Researcher: The target is a bacterial ribbon-helix-helix protein of the CopG family: MNTVSVRLSAEELKKIRALSKQEGKGKSTVVRELIREGFIYKSLQAYREGRRSIGTLAQDLGISISATIDLLANFGIEAPVTYDDYLESVETLQRLK

The starting binder is a nanobody, numbered sequentially along its chain: QVQLQESGGGLVQAGGSLRLSCAASGRISSILVSGWYRQAPGKERELVATIRSFGGTNYADSVRGRFTIARDNAKNTVYLQMNSLNPEDTAVYYCNAFIFEEGSDPLSSYWGQGTQVTVSS

In silico complex, binder last:
Amino acid sequence: MNTVSVRLSAEELKKIRALSKQEGKGKSTVVRELIREGFIYKSLQAYREGRRSIGTLAQDLGISISATIDLLANFGIEAPVTYDDYLESVETLQRLK
Amino acid sequence: QVQLQESGGGLVQAGGSLRLSCAASGRISSILVSGWYRQAPGKERELVATIRSFGGTNYADSVRGRFTIARDNAKNTVYLQMNSLNPEDTAVYYCNAFIFEEGSDPLSSYWGQGTQVTVSS
Repeated sequence: MNTVSVRLSAEELKKIRALSKQEGKGKSTVVRELIREGFIYKSLQAYREGRRSIGTLAQDLGISISATIDLLANFGIEAPVTYDDYLESVETLQRLK
Repeated sequence: QVQLQESGGGLVQAGGSLRLSCAASGRISSILVSGWYRQAPGKERELVATIRSFGGTNYADSVRGRFTIARDNAKNTVYLQMNSLNPEDTAVYYCNAFIFEEGSDPLSSYWGQGTQVTVSS
């Protein structure tokens, strides 16, 4: 485990302390969870903005395509692709080769 | 390994209320997001409500204002309070959660086996 020092605003620290109390977790635990979830969120945003395919998103997240579709739905991100729609699009792309 | 167990389903009169619970057990570091889905006979499964680790919620339009999702982090349990139920709410309700397991395990997705909700007219 390595240490990185960052400066936090008074407002950022206030939010971390509030989450620590609300969740019953140490402040360092809250910070690590926020960082981990921030990486998830940035990956989902890349997909929403068209910078990542659903396949690349699944690979980046380390979960199945089917689970990725469910995760997008859980975050309210519009993803009209079902797993069946994904399979159809892969077959369509292979035919266009 | 993580398991999700739903409870609280059953038969209720139109206009009534039910509270569903989804308890997560096993080796859990944190829960990123949990949600309730439902599937009526002959229909596709649809999202009902979700709650993120730090409280953000989302609801399907058909249930907004009637259903409330909440989480008790100490118990790793998510609740769905369903008020003003009507027969169109009849479905099997499924719990889903995206979980970081203990250790260095990556994100994983889990589903419960479902609980039947039946709303009589």

Modeller: All structures here, and all verdicts on whether a mutation improves, harms or maintains binding, are computed rather than measured.

Researcher: What does L32R do in the first round?

Modeller: It is predicted to weaken binding. Leu32, in the binder's CDR1, rests against target Glu37, Ile40 and Phe75. The arginine variant has no reliable placement, but a charge probably suits this largely nonpolar patch poorly, despite the nearby glutamate.

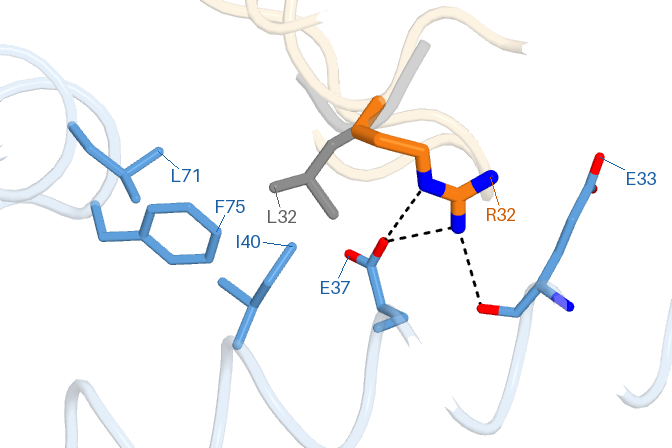
L32R near target Glu37, Ile40 and Phe75, with the old side chain gray, the new one orange and target residues blue. In every panel, a dashed line is a polar contact in that particular model; the discussion ignores those that don't recur across predictions.

Researcher: And F100I, in CDR3?

Modeller: That is expected to hurt. Binder Phe100 lies against target Arg36 and Ile40, and with isoleucine the binding geometry becomes uncertain. Both side chains are hydrophobic, so the ring's reach or flat face may matter.

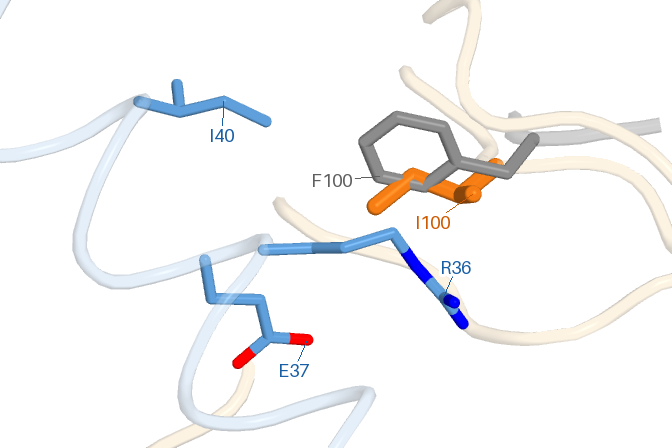
F100I beside target Arg36, Glu37 and Ile40.

Researcher: What about S29A, V33T and F98P together?

Modeller: By the score, they are inferior. Binder Ser29 only grazes the target, whereas Val33 meets target Asn74 and Phe75, and binder Phe98 covers target Ala67, Asp70 and Leu71. No dependable complex emerges. Lost hydrophobic contact is plausible, though no single mutation can be blamed.

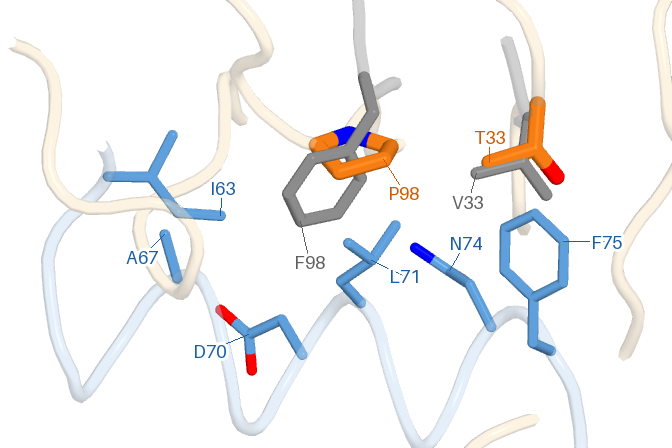
V33T and F98P overlaid on the earlier pose, near target Ala67, Asp70, Leu71, Asn74 and Phe75.

Researcher: How does F98Y fare?

Modeller: Predicted binding is about the same, so the starting design remains the current lead. Tyrosine keeps the ring's contacts, reaches target Ile63 and hydrogen-bonds to the backbone of Ala67 and Leu71. Those bonds may merely repay the cost of taking its hydroxyl out of water.

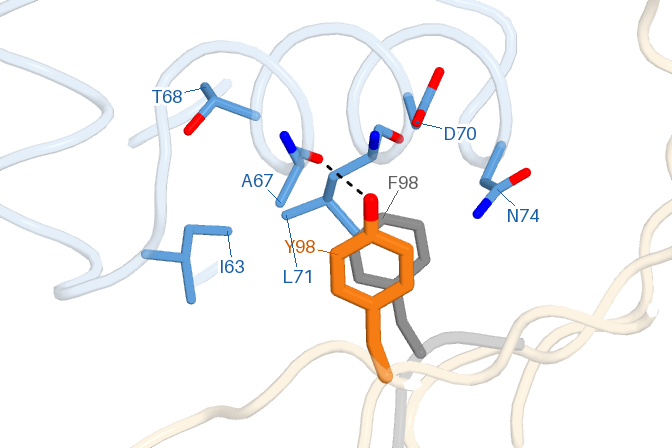
F98Y among target Ile63, Ala67, Asp70 and Leu71.

Researcher: What happens with I31Q, F98L and L107S?

Modeller: The model rates this variant less likely to bind and cannot place it convincingly. Binder Ile31 has no lasting contact, but the other mutations remove the ring over target Leu71 and the leucine against target Ile63, possibly thinning the cover on that hydrophobic surface.

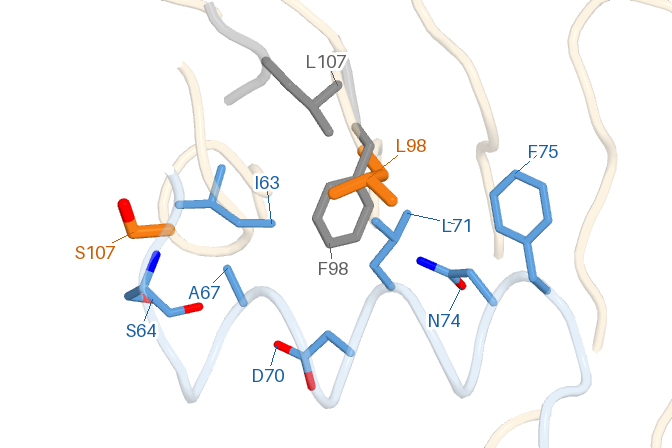
F98L and L107S overlaid on the earlier pose, near target Ile63, Ala67, Asp70 and Leu71.

Researcher: And R52Y, in CDR2?

Modeller: It is predicted to strengthen binding greatly, and becomes part of the current lead. Like arginine, tyrosine lies against target Phe75, but it also hydrogen-bonds to the backbone of target Asn74. Binder Thr50 gives up its bond to that backbone, and binder Phe54 leaves target Leu19 and Leu34. An uncharged side chain is probably a better neighbour for the Phe75 ring.

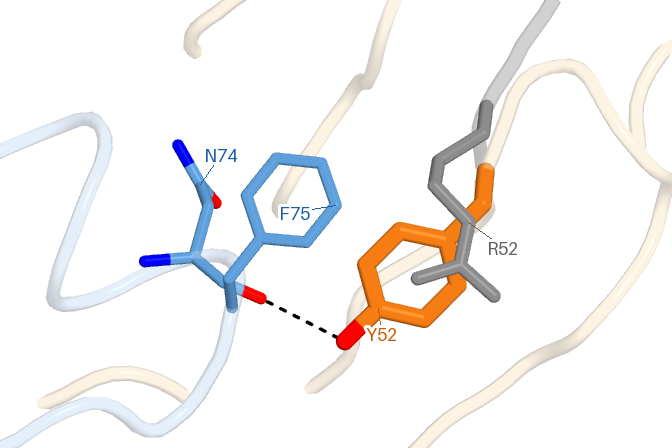
R52Y beside target Asn74 and Phe75.

Researcher: With Tyr52 in place, what does F100S do?

Modeller: It is far inferior by the score. Serine hydrogen-bonds to target Arg36 but loses the ring's packing against Arg36 and Ile40. New contacts elsewhere, including a bond from the binder's Asp105 backbone to that arginine, do not compensate. Covering this surface seems worth more than adding polar bonds.

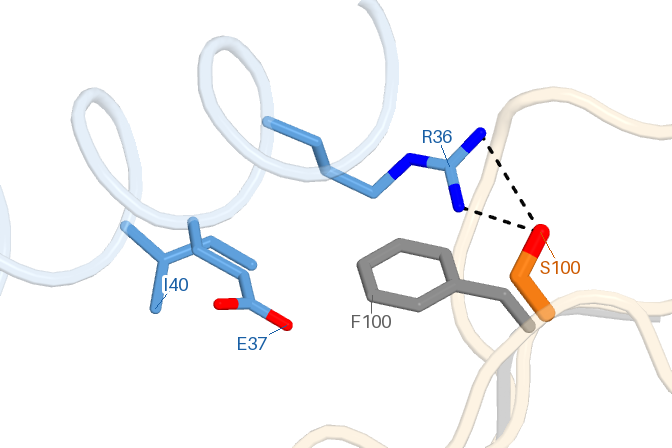
F100S near target Arg36, Glu37 and Ile40.

Researcher: What about F100V with S109T?

Modeller: The pair is expected to hurt badly. Valine still touches target Arg36 but misses Ile40, and binder Ser30 loses its bond to that arginine. Binder position 109 skims target Ala67 either way, making the shorter side chain at 100 the likelier cause.

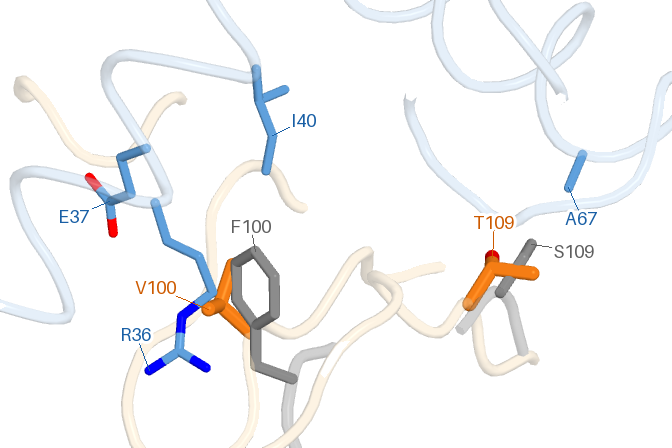
F100V and S109T with target Arg36, Glu37, Ile40 and Ala67.

Researcher: How do F98K, F100V and L107I compare with the current lead?

Modeller: They are predicted to weaken binding sharply, leaving no trustworthy pose. Binder Leu107 makes only glancing contacts in the current lead. Losing both CDR3 rings, and putting a charge near target Leu71, probably matters more.

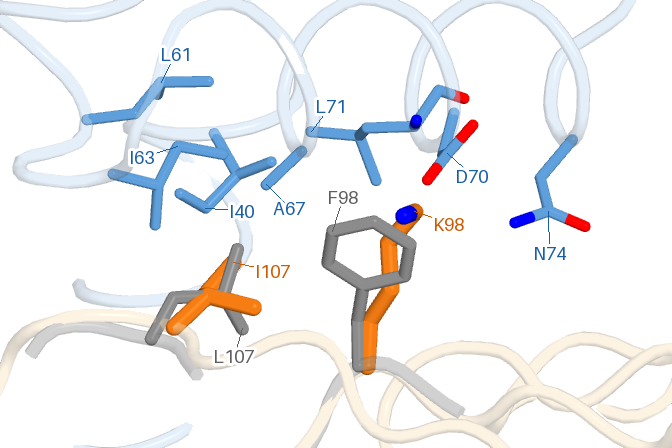
F98K and L107I overlaid on the earlier pose, near target Ile40, Ile63, Asp70 and Leu71.

Researcher: And Y52L with S104D?

Modeller: The score is essentially level, and neither is kept. Leucine holds the contact with target Phe75 but cannot bond to the Asn74 backbone, a role binder Thr50 resumes. Binder position 104 loses a faint contact with target Arg36, while contacts with target Lys25 and Leu34 appear elsewhere. This suggests the tyrosine's hydrogen bond is replaceable.

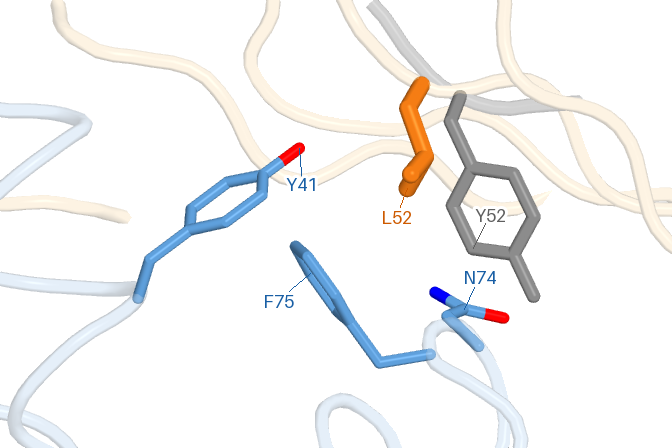
Y52L near target Tyr41, Asn74 and Phe75.

Researcher: What comes of L32K, Y52K and L107Y?

Modeller: By the model, that design is much less likely to bind, and its pose is unresolved. Lysines replace the binder residues facing target Ile40 and Phe75, while a bulky ring replaces the lightly engaged Leu107. Charge on nonpolar surface is a reasonable suspect, as with L32R.

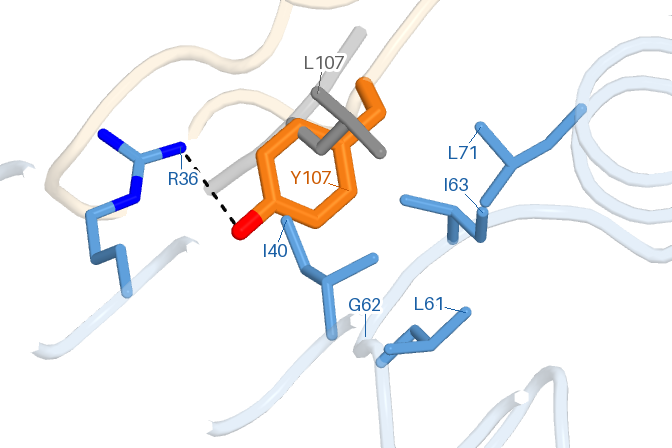
L107Y near target Ile40, Leu61, Gly62, Ile63 and Leu71.

Researcher: What about S29D, N96L and F98L?

Modeller: They are far inferior by the score, with no credible complex to inspect. Leucine cannot reproduce binder Asn96's hydrogen bond to target Asn74, the ring over target Leu71 disappears, and aspartate might repel target Glu33. Any of these could contribute.

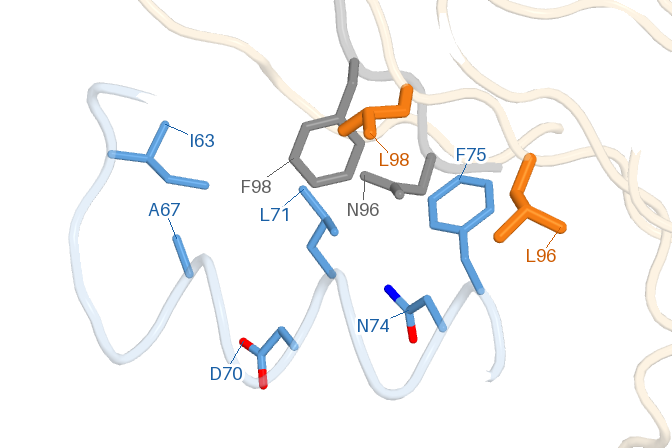
F98L and N96L near target Ala67, Asp70, Leu71 and Asn74.

Researcher: How does the round with T50S, S53Y and L107R go?

Modeller: It is expected to hurt considerably. Binder Ser53's hydrogen bond to target Glu37 gives way to a tyrosine that bonds to Glu33 and leans on both glutamates. Binder Ser50 gains a bond to the target's Asn74 backbone, binder Arg107 brushes target Ile63, and binder Phe98 loses target Asp70. With several contacts gained, the size of the drop is not clearly explained.

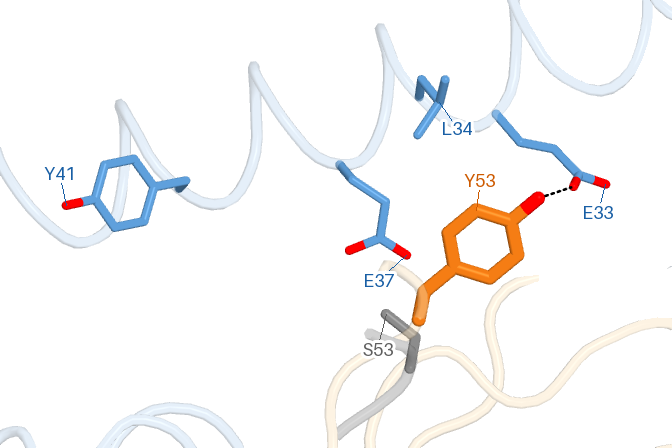
S53Y among target Glu33, Leu34, Glu37 and Tyr41.

Researcher: And S34T with E101P?

Modeller: Together they are superior by the score, and both enter the current lead. Neither binder position contacts the target steadily, before or after, although the binder's Ser29 backbone gains a bond to target Lys25. Threonine and proline restrict backbone motion and might steady the loops, but direct contacts offer no explanation.

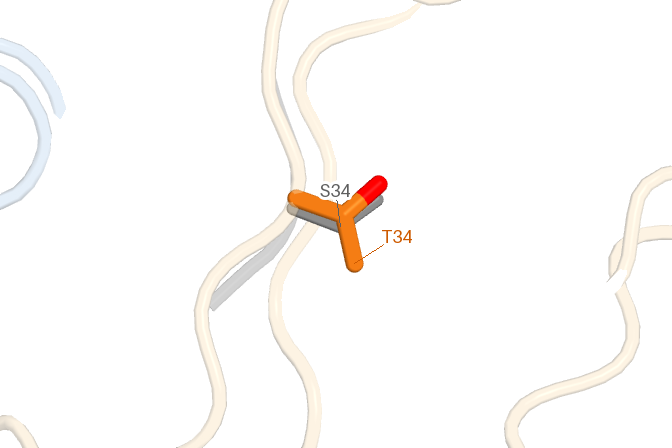
S34T, with no target residue near enough to draw.

Researcher: What do G35K, Y52F and F98Q do?

Modeller: They are predicted to weaken binding severely, and no pose is dependable. Lysine adds bulk where binder Gly35 just reaches target Asn74, phenylalanine lacks the hydroxyl for bonding to that residue's backbone, and glutamine puts a polar group in place of the ring over target Leu71. Their effects cannot be separated.

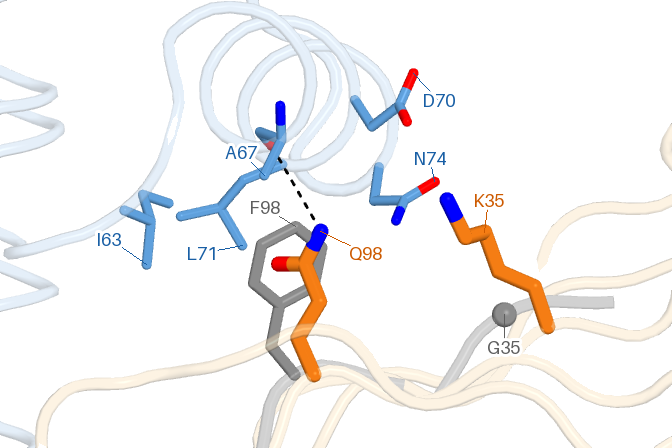
F98Q and G35K near target Ala67, Asp70, Leu71 and Asn74.

Researcher: What about F54N, I99L and D105P?

Modeller: This set is expected to help, and all three join the current lead. Binder Phe54's contact with target Tyr41 goes, and none of the new side chains engages the target consistently. However, binder Leu107 now settles against target Ile40 and Ile63. A reshaped CDR3 could be responsible, though no mutation earns individual credit.

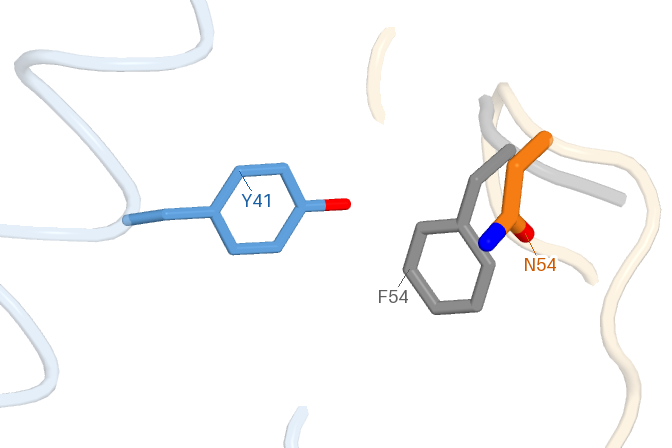
F54N beside target Tyr41.

Researcher: And P106N?

Modeller: Expected binding hardly changes, so the current lead stands. Binder Pro106 only brushes target Gly62, and asparagine finds no steady partner. Binder Ser29 loses a bond to target Glu33, apparently at little cost.

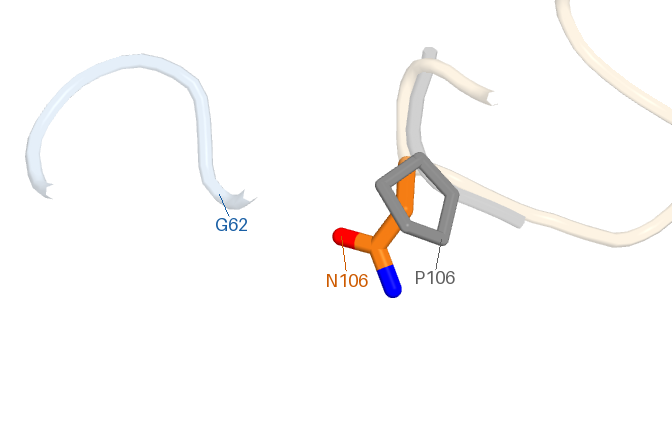
P106N near target Gly62.

Researcher: How do N58R, S104D and S108H fare?

Modeller: They are about even by the score and are not carried forward. None of these binder positions has a steady contact beforehand, and afterwards only Arg58 grazes target Gly76. They probably face mostly solvent, which would explain the tolerance.

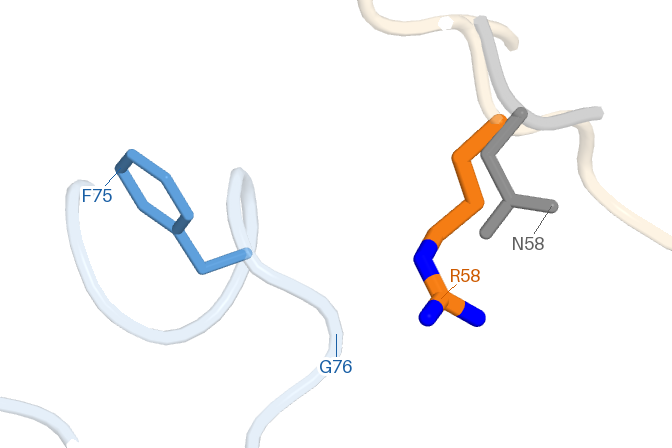
N58R near target Phe75 and Gly76.

Researcher: Which design is best overall?

Modeller: The one carrying S34T, R52Y, F54N, I99L, E101P and D105P. It is far superior to the start by the score, with a confidently predicted interface. Its sequence is: QVQLQESGGGLVQAGGSLRLSCAASGRISSILVTGWYRQAPGKERELVATIYSNGGTNYADSVRGRFTIARDNAKNTVYLQMNSLNPEDTAVYYCNAFLFPEGSPPLSSYWGQGTQVTVSS

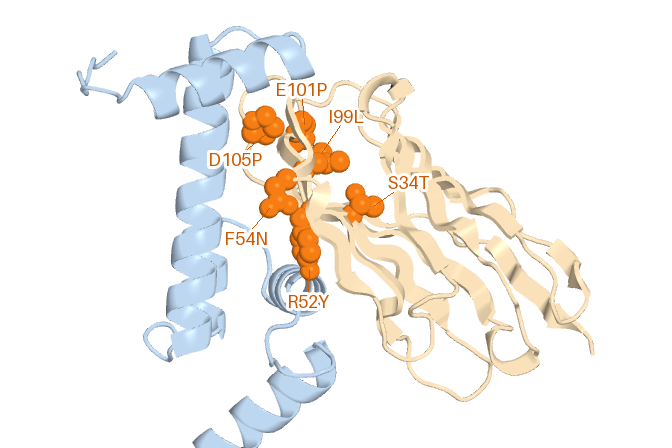
The whole final complex, with the target pale blue, the binder pale orange and side chains that differ from the start as orange spheres.

Researcher: What does this target want from a binder?

Modeller: The predictions favor aromatic rings in CDR3: phenylalanine or tyrosine at 98, over target Ala67, Asp70 and Leu71, and phenylalanine at 100, against target Arg36 and Ile40. Around target Phe75 they favor uncharged, largely hydrophobic binder residues, namely Leu32, Val33 and tyrosine at 52, where leucine also seems acceptable. Binder Leu107 extends that cover to target Ile40 and Ile63.

Modelled hydrogen bonds surround this core. Binder Tyr37, Tyr52 and Asn96 engage target Asn74, while binder Ser30, Ser53 and Trp111 reach target Arg36, Glu37 and Asp70 respectively, though their individual worth is not isolated.

The predictions argue against positive charge at binder positions 32 and 52, against removing either CDR3 ring, and against trading broad packing for a hydrogen bond. They favor keeping that core intact while varying nearby loop positions, where combinations that include a proline are expected to help even though the new side chains make no steady target contact.